Substitutions in an antibody Fv designed against a Bacteroidota four-helix bundle protein

The binder covers a surface of helices and a connecting loop on a four-helix bundle protein from Bacteroidota. This surface is rich in glutamate and lysine, with threonines and hydrophobic side chains between them. All structures and effects described here are computed, not measured.

Target sequence: MQDFRNIKVWNESHQFTLKVYEITSEFPKSEMFNLTSQLRRACVSIPNNIAEGCGRNSDKDFLRFLHIALGSTNETLYLLILSNDLKLITEETFKELEDKVEKIKAMLLAFIKTINNRLA

Starting Fv: VH: QVQLVQSGAEVKKPGASVKVSCKASGYTFNSYAMNWMRQAPGQGLEWMGWIFLVLREITYADKFQGRVTFTLDTSISTAYMELSRLRSDDTAVYYCARRDFRRRDSDGSDIWGQGTLVTVSS VL: DVVMTQSPLSLPVTLGQPASISCRSSQSLLYKTGVNFLHWYLQKPGQSPQLLIYEASNRASGVPDRFSGSGSGTDFTLKISRVEAEDVGVYYCMQYQDKPYTFGQGTKLEIK

The predicted pose of the binder on its target:
């Protein structure tokens, strides 16, 4: 039986989420319930929806959760762009985080394609 | 006052290992990435890699992969670089330098250690 | 690896005169946000390198305004409007867009 912990994109998004928590711990306290909270929620949603999809009985349901994870990946990218434009992180830090988000996005798209091919 | 203080010069034989320490003071140790560079005598600078301190995410330059190890001891705010299977062309001054990953309004300041000369001679 | 090429490698300058150092990258350092991932360092004799210019054009804290950086993409220039005795040393450009991060060969500035 396959555990979500054996899925590469789950592990990548989980490690990415830990990194976001560390970086946002340095954000101004005035952002605790705004930007920090939204960014953390968006990045947690990625591995969370992958894990929930693994618990579903059909590939059709699995795809729904993978698409939600993909949407959360795009939301995360936007909130990182905002964090950079507000000068809360350096350009170098943004590049490192964006590269990881783009990797997660590419892995999710490939995974979705694989599951779609099973349904054909 | 922000400082990076490195361990003293070392003389090693080919095939040995060296471990250079870099002790940080005057800032929150976990908030920065630590970079390692080296400079052979009379030559330019070469990047060896970096460690992201809080999550222990490490990147080694391909040239050093398999020979270099970055570690840290957060209880004494100290980063370490160990280079194994030393060759004569590893003779260089080794530098640690911090890199800020937060706030763009930092002036981009890099803080470098004073350097550690490692001499590899037969 | 991204190759960084500096010119000249040796720069003798008369005190009080301007100096100019070129740095060329084998690939563009311009990031999608409009920032160039290029730093300039000065290594004075017997010292560790010091950051001089970050992101191609911004002076680091404490750097005199006679230093300026310009350029974008693959071609970058460091200028000193009037060279002073304390400017002696080796100047390096560094790219940090792609790993491994790479430095130019260095430009040794000396007073004639």
């Amino acid at each position: 039986m396959q555990d979500f912990r054996n899925i590469k994109v789950w592990n990548e998004s989980h490690q990415f989420t830990l990194k976001v928590y560390e970086i946002t711990s340095e954000f101004p306290k005035s952002e605790m319930f705004n930007l920090t909270s939204q960014l953390r929620r968006a990045c947690v949603s990625i591995p969370n929806n992958i894990a929930e999809g693994c618990g579903r009985n059909s590939d059709k349901d699995f795809l729904r959760f993978l698409h939600i994870a993909l949407g959360s990946t795009n939301e995360t990218l936007y909130l990182l762009i905002l964090s950079n434009d507000l000068k809360l992180i350096t350009e170098e830090t943004f590049k490192e985080l964006e590269d990881k988000v783009e990797k997660i996005k590419a892995m999710l798209l490939a995974f979705i394609k694989t599951i779609n091919n099973r349904l054909a | 006052q922000v400082q990076l203080v490195q361990s003293g010069a070392e003389v090693k034989k080919p095939g040995a290992s060296v471990k250079v320490s870099c002790k940080a003071s005057g800032y929150t140790f976990n908030s920065y990435a630590m970079n390692w560079m080296r400079q052979a005598p009379g030559q330019g600078l070469e990047w060896m890699g970096w460690i992201f301190l809080v999550l222990r995410e490490i990147t080694y330059a391909d040239k050093f992969q398999g020979r270099v190890t970055f570690t840290l001891d957060t209880s004494i705010s100290t980063a370490y670089m160990e280079l194994s299977r030393l060759r004569s062309d590893d003779t260089a001054v080794y530098y640690c330098a911090r890199r800020d990953f937060r706030r763009r309004d930092s002036d981009g300041s890099d803080i470098w250690g004073q350097g550690t000369l490692v001499t590899v001679s037969s | 690896d991204v190759v960084m090429t500096q010119s000249p490698l040796s720069l003798p300058v008369t005190l009080g005169q301007p100096a100019s150092i070129s740095c060329r990258s084998s690939q563009s350092l311009l990031y999608k946000t409009g920032v160039n991932f290029l730093h300039w360092y000065l290594q004075k004799p017997g010292q560790s390198p010091q950051l001089l210019i970050y992101e191609a054009s911004n002076r680091a804290s404490g750097v005199p305004d006679r230093f300026s950086g310009s350029g974008s993409g693959t071609d970058f220039t460091l200028k000193i409007s009037r060279v002073e005795a304390e400017d002696v040393g080796v100047y390096y450009c560094m790219q940090y867009q792609d790993k491994p991060y790479t430095f130019g060969q260095g430009t040794k500035l000396e007073i004639k």

Numbering is sequential along each chain. Binder residues are marked VH or VL, and unmarked residues belong to the target. Each round modifies the current lead, initially the starting Fv, and only improvements are carried forward.

Round 1 combines VH Ser31Tyr and VH Phe52Arg. The serine hydrogen-bonds to Glu26, and the phenylalanine rests against Lys19. In summary, the prediction is a neutral change. The tyrosine lies against Ser25 and Glu26, while the arginine pairs with Glu96 but approaches the positive Lys19. VL Lys99 loses its own salt bridge to Glu96, so gains and losses may cancel.

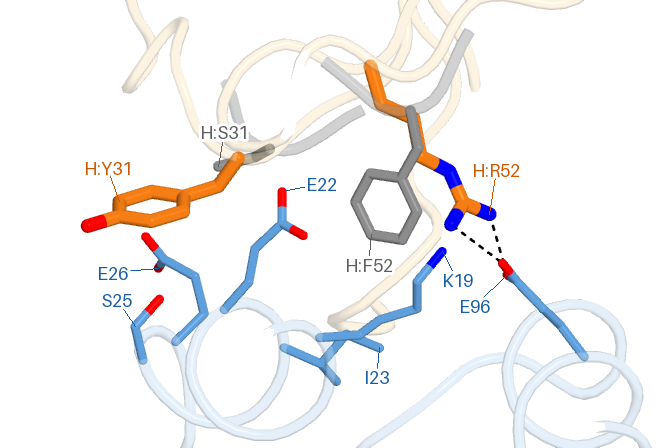
VH Phe52Arg and VH Ser31Tyr near Lys19, Glu26 and Glu96, with old side chains gray, new ones orange and target residues blue. Only one of the repeated predictions is pictured each time, with dashes for its possible hydrogen bonds; the text counts only contacts that most of the models share.

Round 2 introduces VH Asn30Tyr and VH Arg99Asn. The original asparagine grazes Glu22, and the arginine forms a salt bridge with Glu92. What follows for predicted binding is impairment. No reliable pose emerges, but asparagine at VH 99 may be too short to engage Glu92.

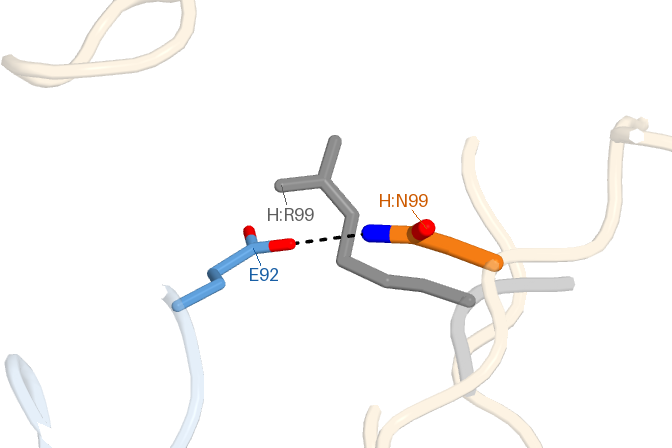
VH Arg99Asn beside Glu92.

Round 3 tests VH Phe101Leu and VH Arg104Asn. The phenylalanine contacts Ile23 and Thr93, with a backbone hydrogen bond to the latter, and the arginine brushes Lys87. The computed verdict is an equivalent binder. Leucine keeps only the backbone bond and asparagine has no lasting contact, suggesting that the aromatic ring is dispensable.

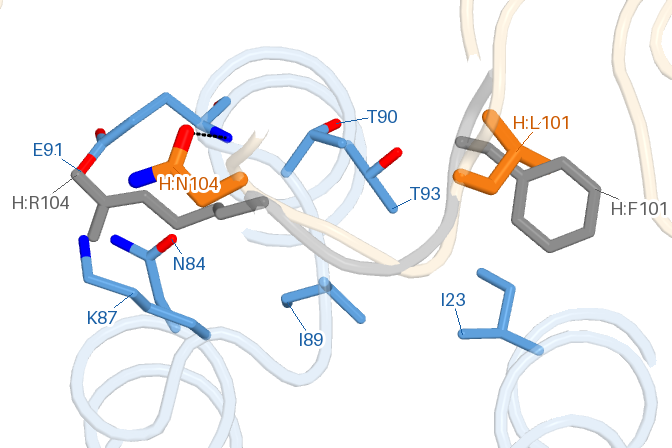
VH Phe101Leu and VH Arg104Asn with Ile23, Lys87 and Thr93.

Round 4 replaces the same ring through VH Phe101Thr and adds VL Gln97Leu, where glutamine makes a backbone hydrogen bond to Lys95. The pair appears beneficial to predicted binding and enters the current lead. The backbone bonds to Thr93 and Lys95 persist, and leucine also lies against Lys95. Covering the lysine's hydrocarbon stem may help, although neither substitution is tested alone.

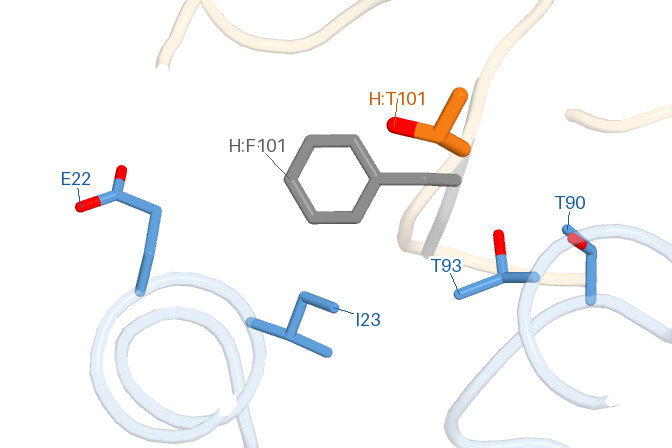
VH Phe101Thr near Ile23, Thr90 and Thr93.

Round 5 makes VH Asp105Glu and VH Asp107Val, at CDR-H3 positions without stable target contacts. The modelled interface is plausibly as stable as before. Valine reaches Thr90 while glutamate remains free, and the added contact seems insufficient to matter here.

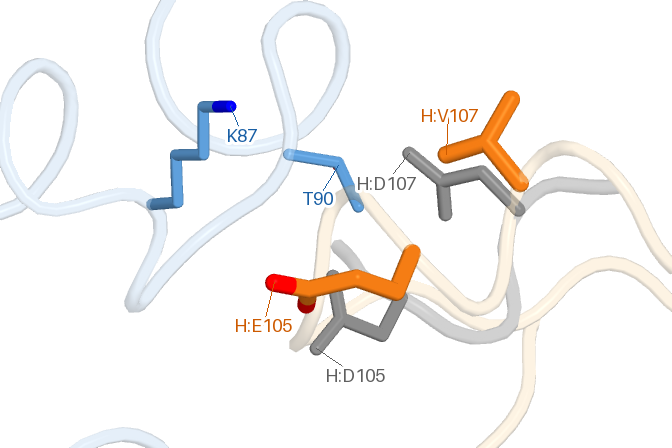
VH Asp107Val and VH Asp105Glu with Lys87 and Thr90.

Round 6 pairs VH Asp105Glu with VH Asp100Pro, where aspartate skims Thr90. The predicted result amounts to a neutral change. Proline settles against Thr90 and VH Arg99 against Glu92, with the new glutamate again unengaged. The contacts do not explain why closer packing brings no gain.

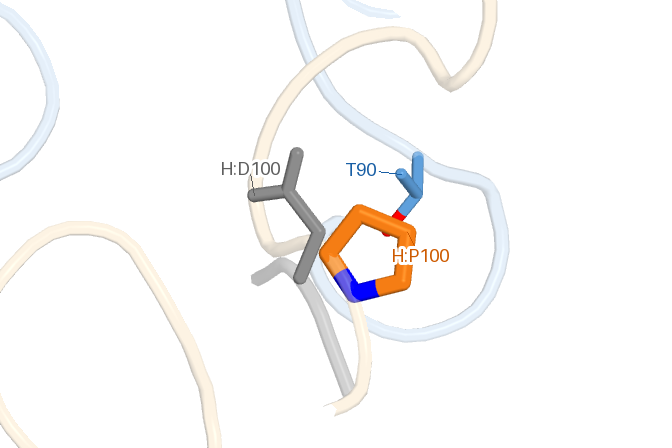
VH Asp100Pro beside Thr90.

Round 7 combines VH Arg104Tyr, VL Tyr31Gln and VL Tyr96Leu. The arginine lightly touches Lys87, VL Tyr31 covers Phe94 and Lys95 and hydrogen-bonds to Glu98, and VL Tyr96 contacts Glu92. What follows is a large impairment of predicted binding. The complex cannot be placed with confidence. Removing two aromatic contacts from one target helix is a possible cause.

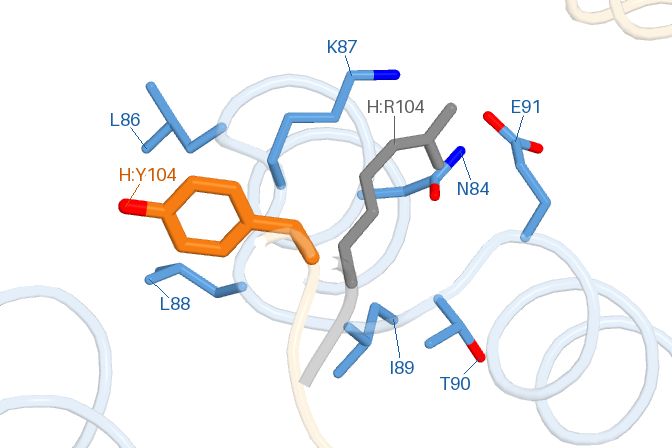
VH Arg104Tyr near Asn84, Lys87 and Glu91.

Round 8 tests VH Asp107Ser and VH Ser109Thr, where neither original residue holds a target contact. The verdict of the prediction is an equivalent binder. Neither replacement engages the target, which probably explains the lack of effect.

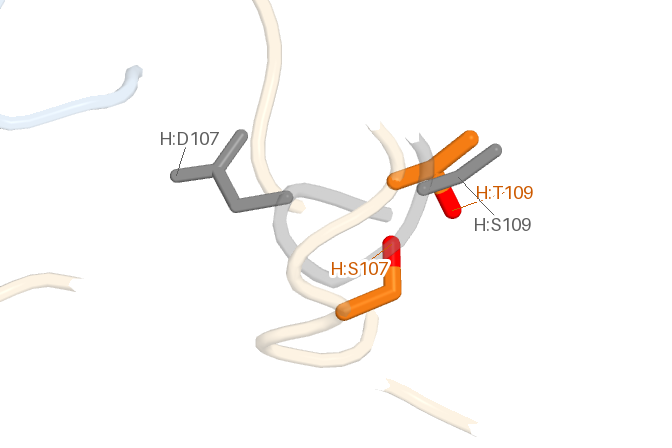
VH Asp107Ser and VH Ser109Thr, with the old binder overlaid on the new pose and no target residue close enough to draw.

Round 9 alters CDR-H3 through VH Arg99Met, VH Asp100Glu and VH Arg103Pro. VH Arg99 pairs with Glu92, the aspartate grazes Thr90, and VH Arg103 brushes Leu88 and Thr90. The set appears strongly detrimental to predicted binding. There is no dependable pose, but methionine cannot replace the polar bond to Glu92, and proline may distort the loop.

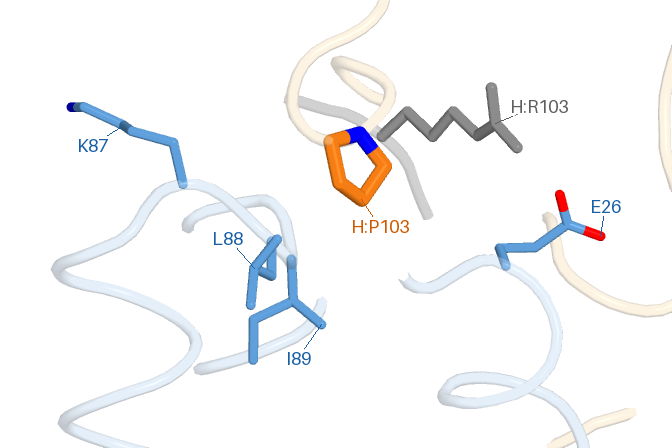
VH Arg103Pro near Glu26, Lys87, Leu88 and Ile89.

Round 10 repeats VH Arg103Pro, beside Leu88 and Thr90, with VL Tyr31His, at the ring that engages Phe94, Lys95 and Glu98. The modelled interface is plausibly less stable. Histidine only just reaches those three residues. Proline contacts Leu88 and Ile89, but VH Thr101 loses its bond to Thr93 and VH Arg102 leaves Glu26. Both the smaller ring and a shifted CDR-H3 may contribute.

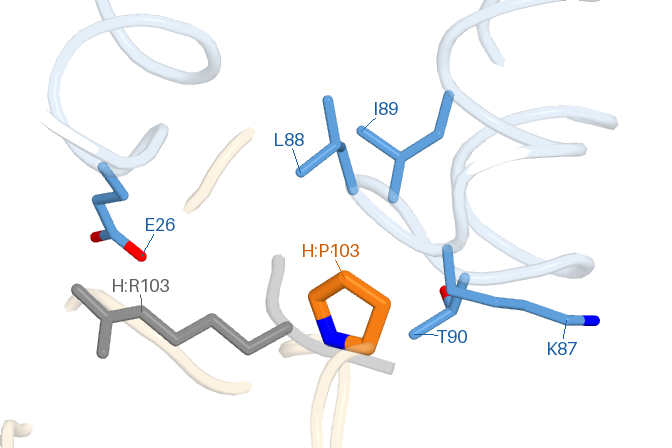
VH Arg103Pro with Glu26, Leu88, Ile89 and Thr90.

Round 11 makes VH Glu57Met, VH Thr101Ser and VL Phe37Tyr. The glutamate bridges to Lys19 and Lys100, the threonine has a backbone bond to Thr93, and the phenylalanine sits against Glu91, Glu92 and Lys95. Overall, the prediction is a large setback. No trustworthy pose results. Lost charge pairing and crowding by the added hydroxyl are both possible reasons.

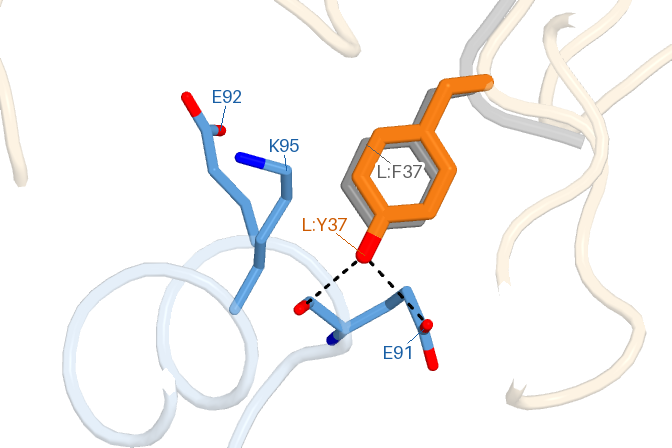
VL Phe37Tyr among Glu91, Glu92 and Lys95.

Round 12 introduces VH Asp107Phe, at an unengaged position, and VL Glu55Arg, where glutamate lightly touches Glu91. The consequence for predicted binding is severe impairment. Arginine might seem suited to this acidic patch, and without a reliable pose the cause is unclear. Either bulky replacement may lack room.

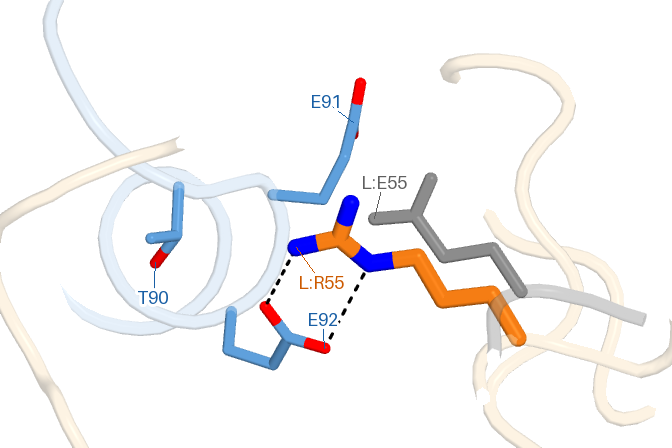
VL Glu55Arg near Thr90, Glu91 and Glu92.

Round 13 combines VH Arg102Ile and VH Asp105Glu. The arginine lies against Glu26 and forms a salt bridge with it, while the aspartate has no steady partner. The computed verdict is an improved binder, and both substitutions join the current lead. Isoleucine still contacts Glu26, and the new glutamate stays free. VH Thr101 gains a backbone bond to Thr90 and VH Phe52 meets Glu92, so better seating may outweigh the lost salt bridge.

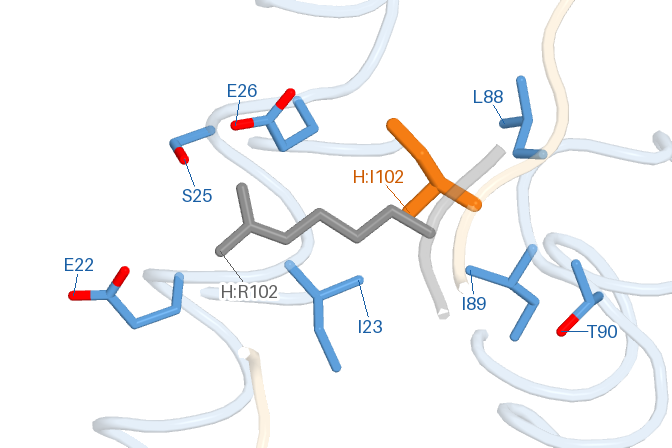
VH Arg102Ile near Ile23, Glu26 and Thr90.

Round 14 tests VH Trp50Val and VL Thr33Val. The tryptophan rests on Glu96, and the threonine touches Phe94 and Glu91, hydrogen-bonding to the latter. The pair appears detrimental to predicted binding. Neither valine holds a contact, and the backbone bond from VH Thr101 to Thr90 disappears. Valine offers neither the indole's reach nor the threonine's hydroxyl, and either loss could matter.

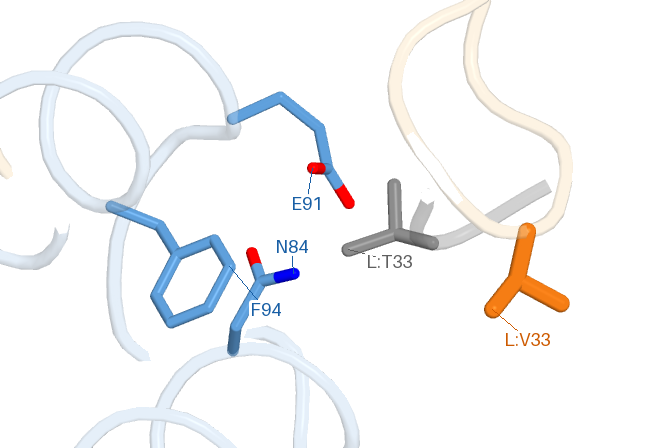
VL Thr33Val with Asn84, Glu91 and Phe94.

Round 15 makes VH Val54Leu, VH Arg99His and VH Asp107Val. The original valine contacts Glu22 and Ile23, the arginine pairs with Glu92, and the aspartate is unengaged. The modelled interface is plausibly far more stable, and all three enter the current lead. Leucine spans Ile23 and Glu26, histidine lies against Glu92 and hydrogen-bonds to it, and the new valine meets Thr90. VH Arg104 also gains a bond to the Asn84 backbone. A closer overall fit seems likely, but no single substitution can be credited.

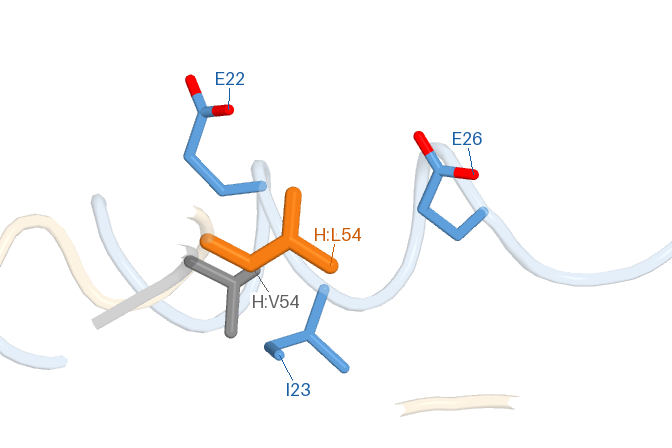
VH Val54Leu near Glu22, Ile23 and Glu26.

Round 16 combines VH Glu57Asp, VH Asp100Asn and VH Arg104Gln. The glutamate pairs with Lys19 and Lys100, and the aspartate grazes Thr90. The arginine lies along Lys87, Ile89 and Thr90, hydrogen-bonds to Asn84 and the Ile89 backbone, and bridges to Glu91. In sum, the prediction is a large setback. VH Asp57 loses both lysines yet stays near the like-charged Glu96, and the other replacements make only glancing contacts. Reduced reach and lost charge pairing probably contribute.

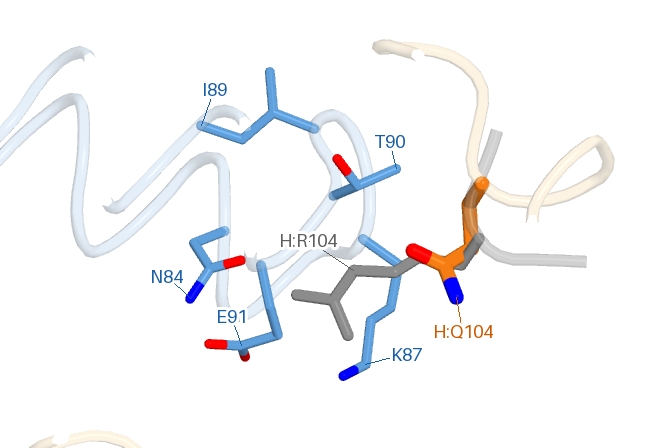
VH Arg104Gln with Asn84, Lys87, Ile89, Thr90 and Glu91.

The best design is that of round 15, carrying VH Val54Leu, VH Arg99His, VH Phe101Thr, VH Arg102Ile, VH Asp105Glu, VH Asp107Val and VL Gln97Leu. It is predicted to bind far better than the starting Fv, with moderate confidence in its interface.

Final Fv: VH: QVQLVQSGAEVKKPGASVKVSCKASGYTFNSYAMNWMRQAPGQGLEWMGWIFLLLREITYADKFQGRVTFTLDTSISTAYMELSRLRSDDTAVYYCARHDTIRRESVGSDIWGQGTLVTVSS VL: DVVMTQSPLSLPVTLGQPASISCRSSQSLLYKTGVNFLHWYLQKPGQSPQLLIYEASNRASGVPDRFSGSGSGTDFTLKISRVEAEDVGVYYCMQYLDKPYTFGQGTKLEIK

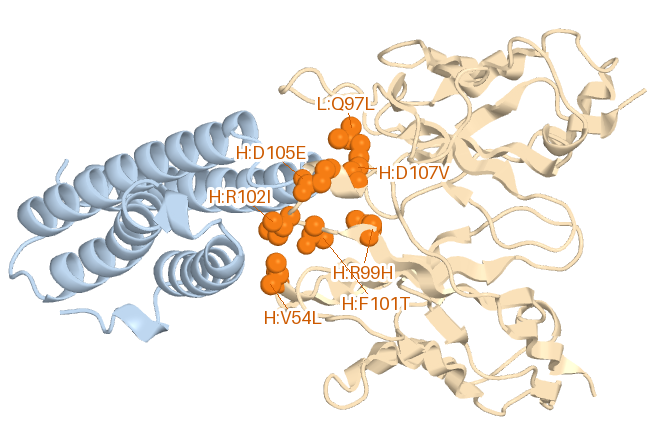
The final complex, with the target pale blue, the binder pale orange and side chains that differ from the start as orange spheres.

The predictions favor a binder that reaches this target's charged groups while covering the hydrocarbon around them, although the effects of individual positions are inferred from grouped substitutions. The preferred polar partners are glutamate at VH 57 for Lys19 and Lys100, a hydrogen-bond donor such as histidine at VH 99 for Glu92, and arginine at VH 104 and threonine at VL 33 for Glu91. Aromatic residues at VH 50, VL 31 and VL 37 cover the helix from Glu91 to Glu98. Aliphatic side chains suit VH 54 and VH 102 beside Ile23 and Glu26, VH 107 beside Thr90, and VL 97 beside Lys95, while threonine suffices for the backbone bonds at VH 101. The predictions disfavor combinations that shorten the charged partners, shrink those aromatics, put proline at VH 103, or add bulk at both VH 107 and VL 55.